A glutamate sits beside a patch of mostly hydrophobic side chains on the helices of a bacterial HD domain-containing protein. This surface is the target site for a nanobody of 119 residues.

Target sequence: MTINDWQHRFDVWIRHHFNHADAAHDVSHFRRVWKTAQTLMQGQQVDALVILTACYFHDIVSLPKNHPQRHLSSVMAAQKTADVLGKDFPDYPQNAIPAVCHAIEAHSFSAGIAAQTLEAKIVQDADRLESLGAIGLARVFAVSGSLGVALFDGDDPFAAQRELDDRAYALDHFRCKLLKLPATMQTEKGRELARSNADFLVHYMAKLSAELQGDFQHIDDDVLRRFGSYAL

Starting nanobody: EVQLVESGGGLVQPGGSLTLSCAASGFTFSPSLMAWYRQAPGKKRELVAGILSIGYALYMDSVKGRFTISRDNAKNSVYLQMNSLRAEDTAVYYCAAFDLDGDTITAYWGQGTLVTVSS

Structure prediction before any mutation:
């Protein structure tokens, strides 16, 4: 059975088991993570089936932030994945399941489990890249909007005279977390892509700064210089 | 109903070893995620080690290489072998079981067993 055959079977399984949630967005997320992982895999000695499986199943258990066992989200996702592979995919290579479980449990930084395999590192990098670039830009404002968080501080958008607070301002989240992500990447190619897509976010900040000053034709070069090294 | 009973705690010198045991009853043991947590005085309860239904084990970094979690599904038991013990390992150790039923996680906790590492 080919990687494409496995991908199709996993896509069908996810669509059937998440069709009553907001799963259309989640399915698209899994497909993008897999596409990104394929880029990170080029030239690497890795088990592609392990990576594919982890990309599709890494978020099938996601507990709310205030849940008492929130720290177990990725571990429970690994357990559920092992159960699904044993029950619904009896032809899945049984010797690959421990590596899949590791990649899933390690994908979330909040679990406190370091990625120990190149497969797990690739999955983690591919998932984190969803927070950067054009996709990341759209997601930060969509999530902030659903939580009632303001776009930015109209009087001090870049927190020159205050502490950052991304619970109050969506733009603060760029410096609180997103611009720190390139340094967290586990693969060289993942860091390269993360830097490129973090640069896009800094460019957005520079454009926003210019527009807030009434200049809709240019960017604020001082913002580019200030945040372009991700020195926060 | 559901019972998790820890044993094996005690006083041990630094560098020593202990084996903790947890006997489980009143729930379906084989598919459960089993774990050991610990709580030092004045600190939050923290995950030490976990073991998936398929036997895959995971560890917090501070105990990795020193502690080994295992399970015996036939005896409904989970174990924590603790080697090279340090003073900072002093805590009450809790056995925990976690069942996922649909979208709900049910947690079961033991009463705890005290481990004291002291010269």
């Amino acid at each position: 059975m080919t990687i494409n055959d496995w991908q199709h079977r996993f896509d069908v399984w996810i669509r059937h088991h998440f069709n009553h949630a907001d799963a259309a967005h989640d399915v698209s997320h899994f497909r993008r993570v897999w596409k990104t992982a394929q880029t990170l895999m080029q030239g690497q000695q890795v088990d592609a089936l392990v990576i594919l499986t982890a990309c599709y199943f890494h978020d099938i258990v996601s507990l709310p932030k205030n849940h008492p066992q929130r720290h177990l989200s990725s571990v429970m996702a690994a357990q559920k994945t092992a159960d699904v592979l044993g029950k619904d995919f009896p032809d899945y290579p049984q010797n690959a399941i421990p590596a899949v479980c590791h990649a899933i449990e390690a994908h979330s930084f909040s679990a406190g489990i370091a990625a120990q395999t190149l497969e797990a590192k690739i999955v983690q990098d591919a998932d984190r890249l969803e927070s950067l670039g054009a996709i990341g830009l759209a997601r930060v404002f969509a999530v902030s909007g659903s939580l009632g968080v303001a776009l930015f501080d109209g009087d001090d958008p870049f927190a020159a005279q205050r502490e950052l607070d991304d619970r109050a301002y969506a733009l603060d989240h760029f410096r609180c977390k997103l611009l720190k992500l390139p340094a967290t990447m586990q693969t060289e190619k993942g860091r390269e892509l993360a830097r490129s897509n973090a640069d896009f976010l800094v460019h957005y900040m520079a454009k926003l700064s210019a527009e807030l000053q009434g200049d809709f034709q240019h960017i604020d070069d001082d913002v580019l210089r200030r945040f372009g090294s991700y020195a926060l | 109903e559901v019972q998790l009973v820890e044993s094996g705690g005690g006083l041990v010198q630094p560098g020593g070893s202990l084996t903790l045991s947890c006997a489980a009853s009143g729930f379906t043991f084989s598919p459960s995620l089993m774990a050991w947590y610990r709580q030092a005085p004045g600190k939050k309860r923290e995950l030490v080690a976990g073991i998936l239904s398929i036997g895959y084990a995971l560890y917090m970094d501070s105990v990795k290489g020193r502690f080994t979690i295992s399970r015996d599904n036939a005896k409904n038991s989970v174990y924590l072998q603790m080697n090279s013990l340090r003073a900072e390992d002093t805590a009450v150790y809790y056995c925990a079981a976690f069942d996922l039923d649909g979208d709900t996680i049910t947690a079961y906790w033991g009463q705890g067993t005290l481990v004291t590492v002291s010269s």

All structures and outcomes here are computed predictions, not measurements of binding. Numbering runs sequentially along each chain, following no antibody scheme. Every substitution is in the nanobody, and each mutant is built from and compared with the best design so far.

What does Ser30Gly/Ile105Val do, given that Ser30 in CDR1 has no steady contact and Ile105 in CDR3 rests against target Leu63 and Met76?

Result: The modelled interaction gets stronger, and both substitutions are kept. The smaller Val105 retains both partners and adds target His67, while nanobody Leu100 leaves target Lys80. Valine may fit better, or glycine may relax CDR1; their effects cannot be separated.

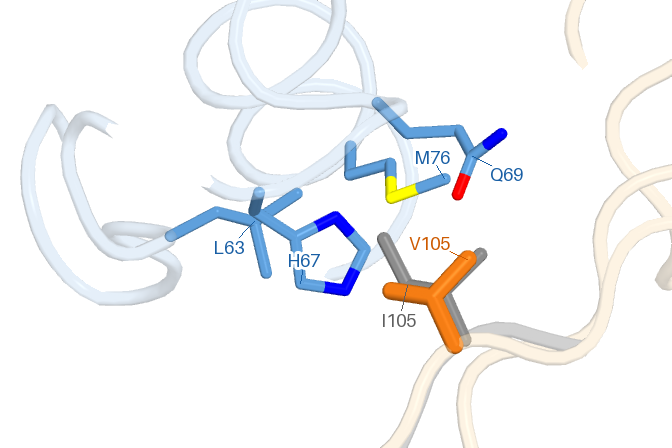
Ile105Val beside target Leu63, His67, Gln69 and Met76, with the old side chain gray, the new one orange and target residues blue. In every panel, a dashed line is a polar contact in that particular model; some don't hold up in repeat predictions, and the text doesn't count them.

In CDR2, Leu52 touches target Ala78, Gln79 and Cys101, and Leu58 touches target Val75. What follows from Leu52Phe/Leu58Phe?

Result: A stronger modelled interaction makes this the best design so far. Both positions keep their partners, Phe52 adds target Val75, and Phe58 and nanobody Met60 reach target Ile113. The broad rings probably cover this hydrophobic surface more fully than leucines do.

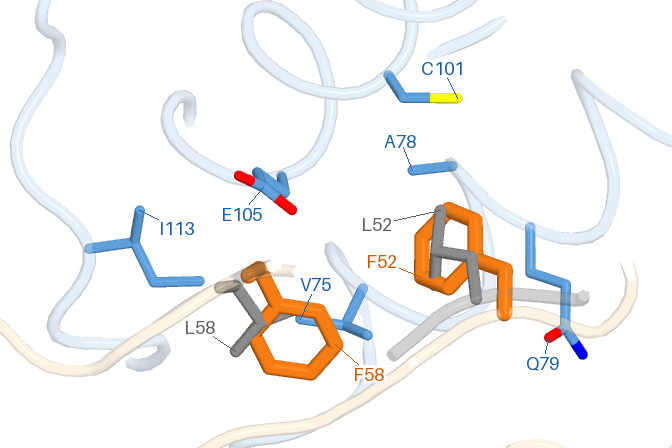
Leu52Phe/Leu58Phe with target Val75, Ala78, Gln79, Cys101, Glu105 and Ile113.

Tyr56 in CDR2 lies against target Pro98, Cys101, His102 and Glu105, hydrogen bonding to Glu105 and the His102 backbone. How does Tyr56His fare?

Result: The modelled interaction is about the same, so tyrosine stays. Histidine loses target His102 but keeps Pro98, Cys101 and the Glu105 bond, while nanobody Met60 and Lys64 gain target Gly112 and Gln116. A smaller polar ring seems able to do much the same job.

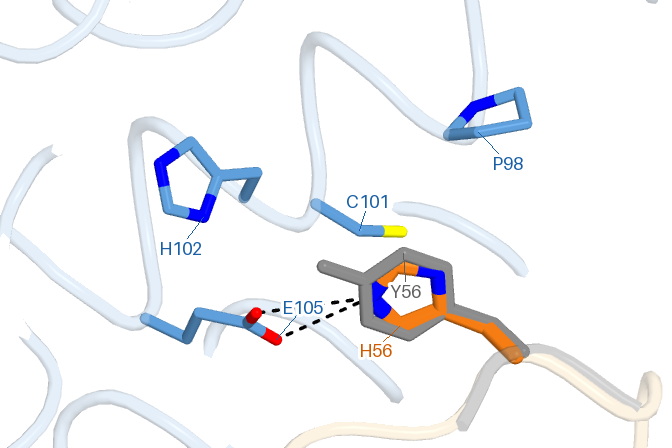
Tyr56His with target Pro98, Cys101, His102 and Glu105.

Ala107 in CDR3 only grazes target Gln69. What happens with Ala107His?

Result: The modelled interaction gets far weaker, and the mutant is dropped. No reliable binding arrangement emerges, so there are no new contacts to read. There may be too little room here for a ring.

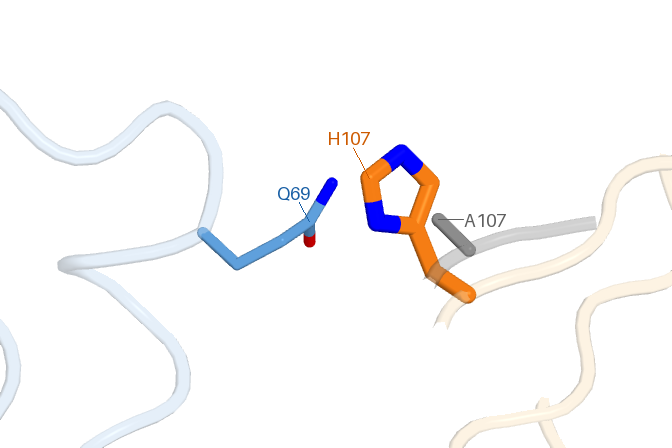
Ala107His with target Gln69.

Leu33 in CDR1 contacts target Val75 and Met76, while Phe98 in CDR3 contacts target Gln69, Leu72 and Met76. What is the effect of Leu33Asn/Phe98Val?

Result: This pair greatly weakens the modelled interaction and is discarded. The nanobody can no longer be placed with confidence. A polar amide and a shortened side chain plausibly strip hydrophobic cover from around target Met76, though either could be responsible.

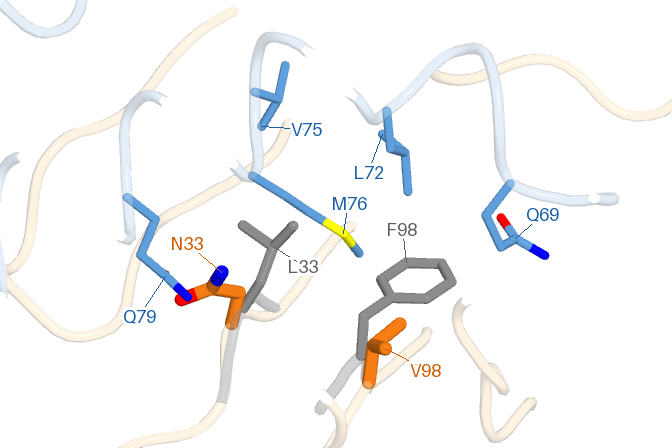
Leu33Asn/Phe98Val, overlaid on the earlier design's pose, with target Gln69, Leu72, Val75, Met76 and Gln79.

What about Tyr56Met/Val105Leu, where Tyr56 hydrogen bonds to target His102 and Glu105, and Val105 meets target Leu63, His67 and Met76?

Result: The modelled interaction weakens, and neither substitution is kept. Met56 lies against target Pro98, Cys101 and His102 without those bonds. Leu105 adds target Gln69, but nanobody Phe52 and Phe98 lose target Cys101 and Met76, respectively. The missing ring, its lost bonds or crowding by leucine could each contribute.

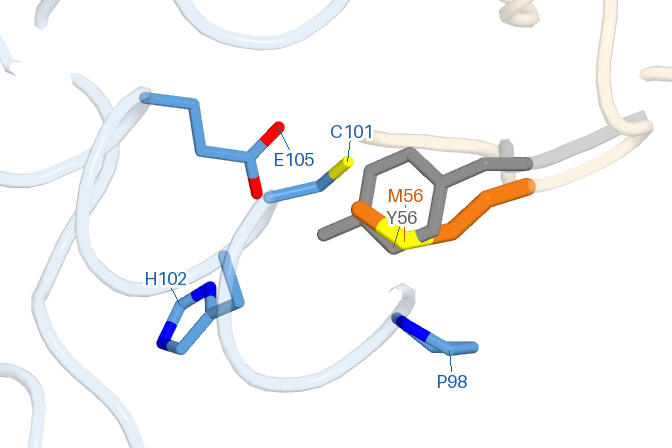
Tyr56Met with target Pro98, Cys101, His102 and Glu105.

Phe58 covers target Val75 and Ile113. How does Phe58Ser compare?

Result: With serine the modelled interaction is weaker, so Phe58 remains. Ser58 hydrogen bonds to target Glu105 but gives up both hydrophobic partners, and nanobody Met60 also loses Ile113. A surface hydrogen bond, which competes with water, apparently cannot replace that packing.

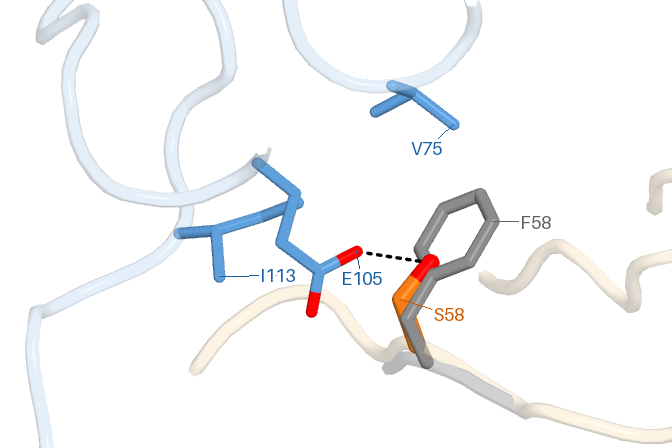
Phe58Ser with target Val75, Glu105 and Ile113.

Phe52 sits among target Val75, Ala78, Gln79 and Cys101. What does the hydroxyl added by Phe52Tyr do?

Result: It strengthens the modelled interaction, and Tyr52 is carried forward. The ring keeps its partners and now hydrogen bonds to target Glu105. Nanobody Ser53 gains a bond to target Gln79 and nanobody Ile54 reaches target Ile97, although Tyr56 loses its Glu105 packing and His102 bond. Unlike Ser58, Tyr52 reaches the glutamate without sacrificing its own packing, which probably explains the gain.

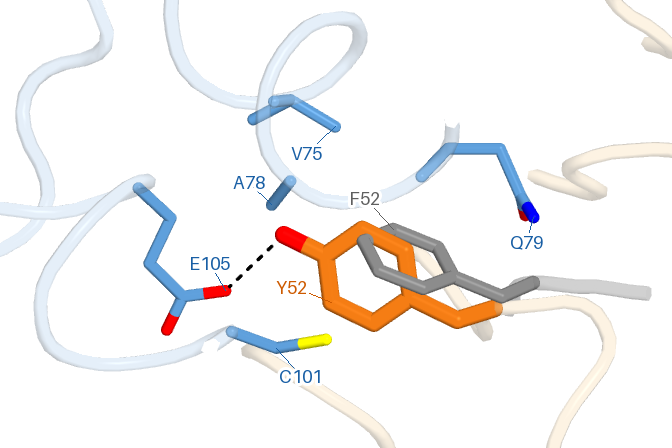
Phe52Tyr with target Val75, Ala78, Gln79, Cys101 and Glu105.

With Tyr52 bonded to target Glu105 and its CDR2 neighbor Ser53 bonded to target Gln79, what comes of Tyr52Trp/Ser53Thr?

Result: A much weaker modelled interaction rules out this mutant, and its position on the target is uncertain. The bulkier indole may not fit where tyrosine does, or threonine's branch may disturb the loop.

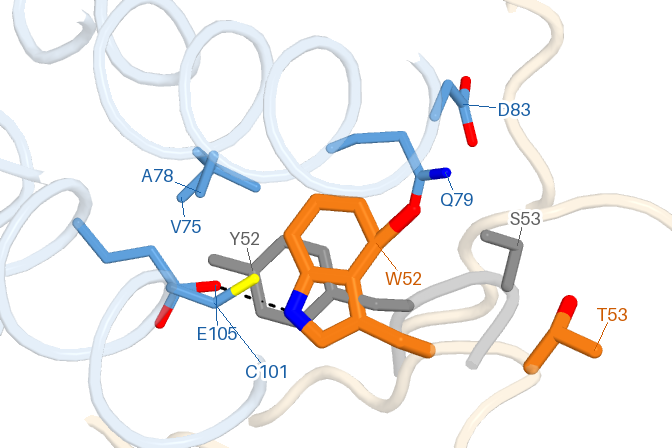
Tyr52Trp/Ser53Thr with target Val75, Ala78, Gln79, Asp83, Cys101 and Glu105.

Asp103 in CDR3 brushes target Ile60 and Leu63. What does removing its charge with Asp103Ser do?

Result: The modelled interaction hardly changes, and Asp103 is retained. Serine just skims target Leu63, suggesting that this position contributes little.

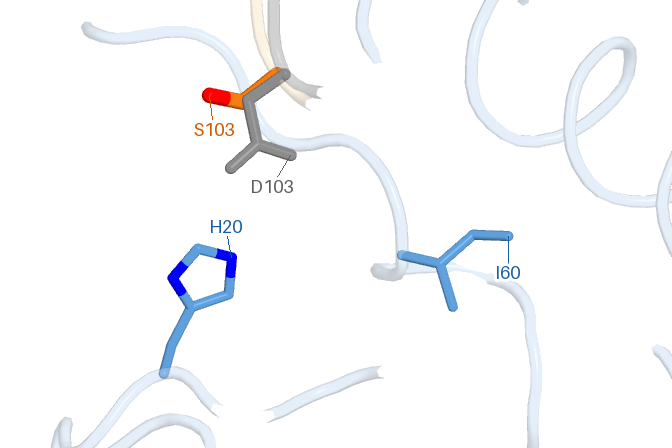
Asp103Ser with target His20 and Ile60.

Ser53 hydrogen bonds to target Gln79, and Ala107 now rests on target Gln69. How does Ser53Asp/Ala107Lys turn out?

Result: The modelled interaction becomes far weaker, and the pair is set aside. No trustworthy complex is predicted. Asp53 could be repelled by target Asp83, and lysine could crowd position 107, as suspected for histidine; neither is tested alone.

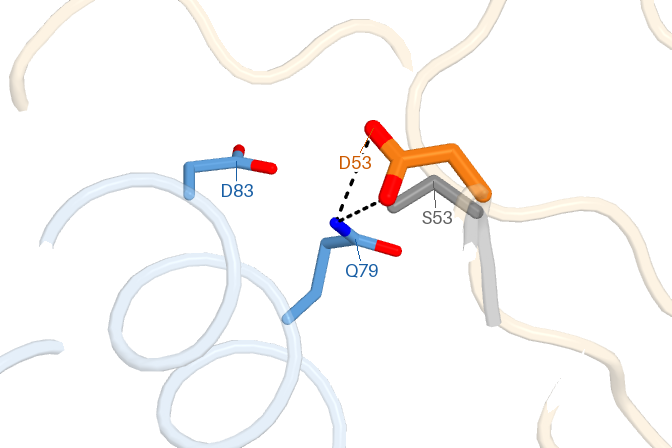
Ser53Asp with target Gln79 and Asp83.

Tyr56 now lies on target Pro98, Cys101 and His102. What happens when Tyr56Arg puts a positive charge there?

Result: The modelled interaction gets weaker, so Tyr56 stays. Arginine forms a salt bridge with target Glu105 and bonds to the Pro98 backbone, but loses His102. Nanobody Ile54 also leaves target Ala82 and Ile97, and nanobody Ser53 loses a bond to target Gln79. A ring at 56 may seat CDR2 better than a flexible chain, consistent with the histidine and methionine mutants.

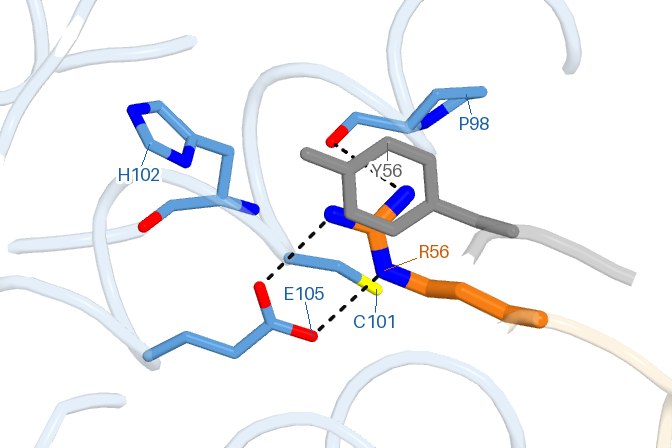
Tyr56Arg with target Pro98, Cys101, His102 and Glu105.

Tyr52 bonds to target Glu105, while Gly102 in CDR3 scarcely reaches target Lys80. What does Tyr52Phe/Gly102Ala bring?

Result: It weakens the modelled interaction and is not adopted. Phe52 keeps the packing but lacks the Glu105 bond, and Ala102 has no steady partner. The earlier gains at nanobody Ser53 and Ile54 disappear. Since this reverses Phe52Tyr, the missing hydroxyl is the likely cause, though alanine may contribute.

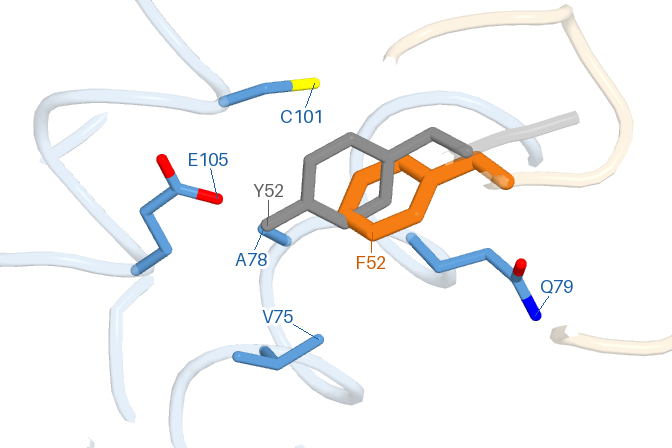
Tyr52Phe with target Val75, Ala78, Gln79, Cys101 and Glu105.

How does Ser53His fare, replacing a residue that hydrogen bonds to target Gln79?

Result: The modelled interaction holds roughly level, and serine stays. His53 trades those bonds for packing against target Gln79, Ala82 and Asp83, while nanobody Pro31 gains a backbone hydrogen bond with Gln79. Gains and losses appear to cancel.

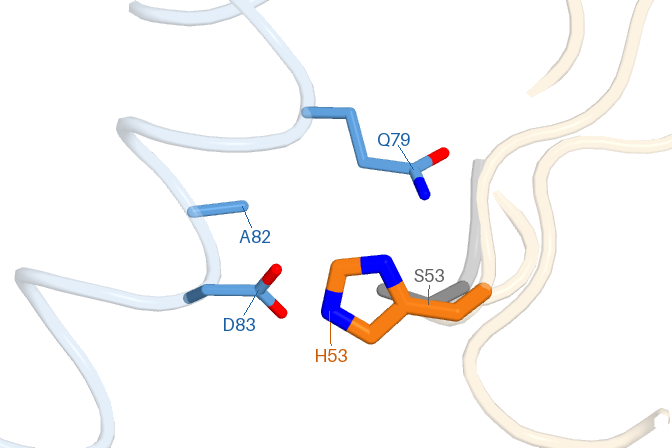
Ser53His with target Gln79, Ala82 and Asp83.

Leu100 in CDR3 leans on target Met76 and Lys80. What is the outcome of Leu100Tyr?

Result: There is no clear change in the modelled interaction, and Leu100 remains. Tyrosine meets target Val61 instead, and nanobody Thr104 and Val105 gain hydrogen bonds with target His67. The loop seems to find a comparable alternative arrangement.

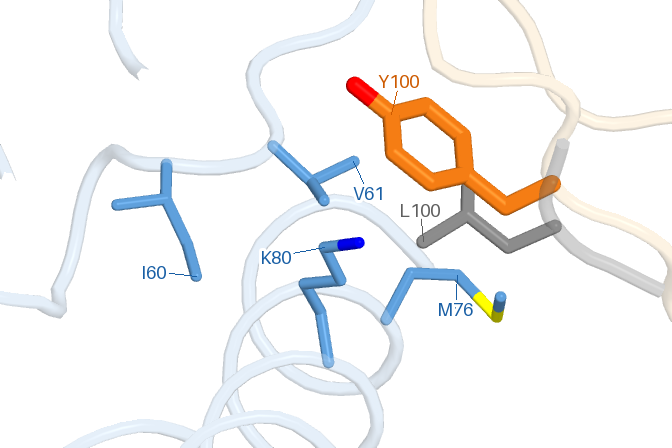
Leu100Tyr with target Ile60, Val61, Met76 and Lys80.

Val105 currently touches target Leu63 and Met76. What happens with Val105Thr, similar in shape but more polar?

Result: The modelled interaction stays about as strong, and valine is retained. Threonine keeps only target Met76, nanobody Leu100 loses target Lys80, and nanobody Leu33 gains target Gln79. Preserving the small branched shape may be enough.

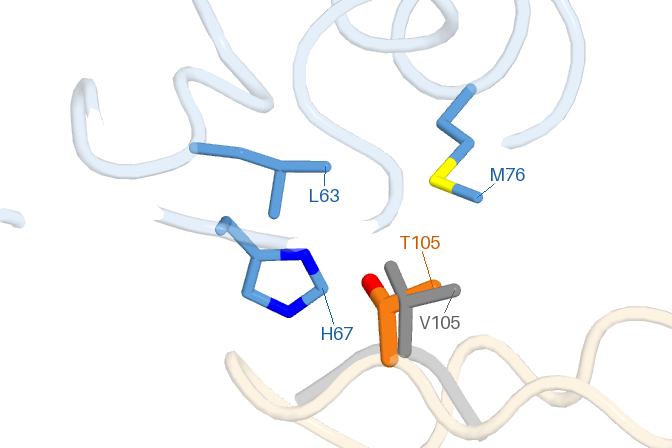
Val105Thr with target Leu63, His67 and Met76.

Tyr52 spans target Val75, Ala78, Gln79 and Cys101 and bonds to Glu105. How does Tyr52Asn compare?

Result: The modelled interaction is far weaker, so tyrosine stays. Asn52 touches only target Gln79, and the gains at nanobody Ser53 and Ile54 vanish again. Asparagine can donate hydrogen bonds, but it is probably too short to reach the glutamate and too polar for the patch.

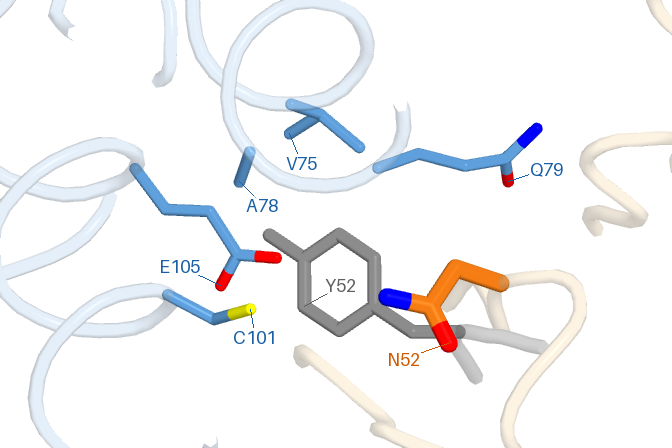
Tyr52Asn with target Val75, Ala78, Gln79, Cys101 and Glu105.

The best design overall carries Ser30Gly/Leu52Tyr/Leu58Phe/Ile105Val. Its modelled interaction is far stronger than that of the starting nanobody, and its interface is confidently predicted.

Final nanobody: EVQLVESGGGLVQPGGSLTLSCAASGFTFGPSLMAWYRQAPGKKRELVAGIYSIGYAFYMDSVKGRFTISRDNAKNSVYLQMNSLRAEDTAVYYCAAFDLDGDTVTAYWGQGTLVTVSS

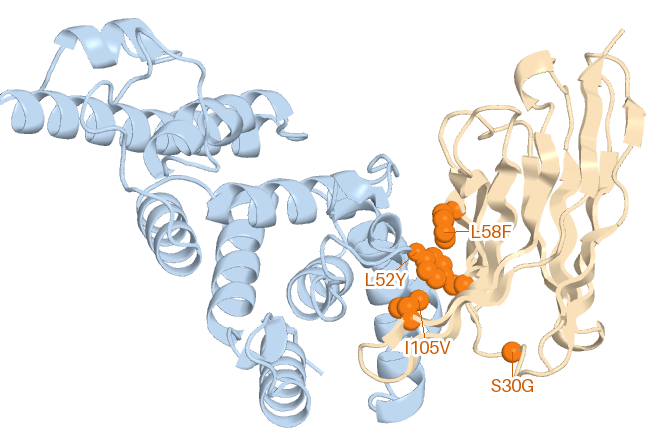
The final complex, with the target pale blue, the nanobody pale orange and side chains that differ from the start as orange spheres.

Against this target, the predictions favor an aromatic CDR2. Position 52 does best with tyrosine, which covers target Val75, Ala78, Gln79 and Cys101 while bonding to Glu105. Position 58 favors phenylalanine over target Val75 and Ile113, and position 56 a ring, tyrosine or histidine, beside target Pro98. Nanobody Leu33 and Phe98 supply hydrophobic packing that appears important, though they are only tested together. Nanobody Tyr37, on target His71, and Ile54, on target Ala82, Ile97 and Pro98, also line the interface but are never varied.

A small branched residue suits nanobody position 105, and His53, Tyr100 and Ser103 are each tolerated without a predicted gain. The predictions disfavor small polar residues at 52 or 58, arginine at 56 and histidine at 107, where alanine is the safer choice. Tryptophan at 52, aspartate at 53 and lysine at 107 are suspect, but only from paired substitutions. Above all, they favor polar bonds that add to hydrophobic packing over those that come at its expense.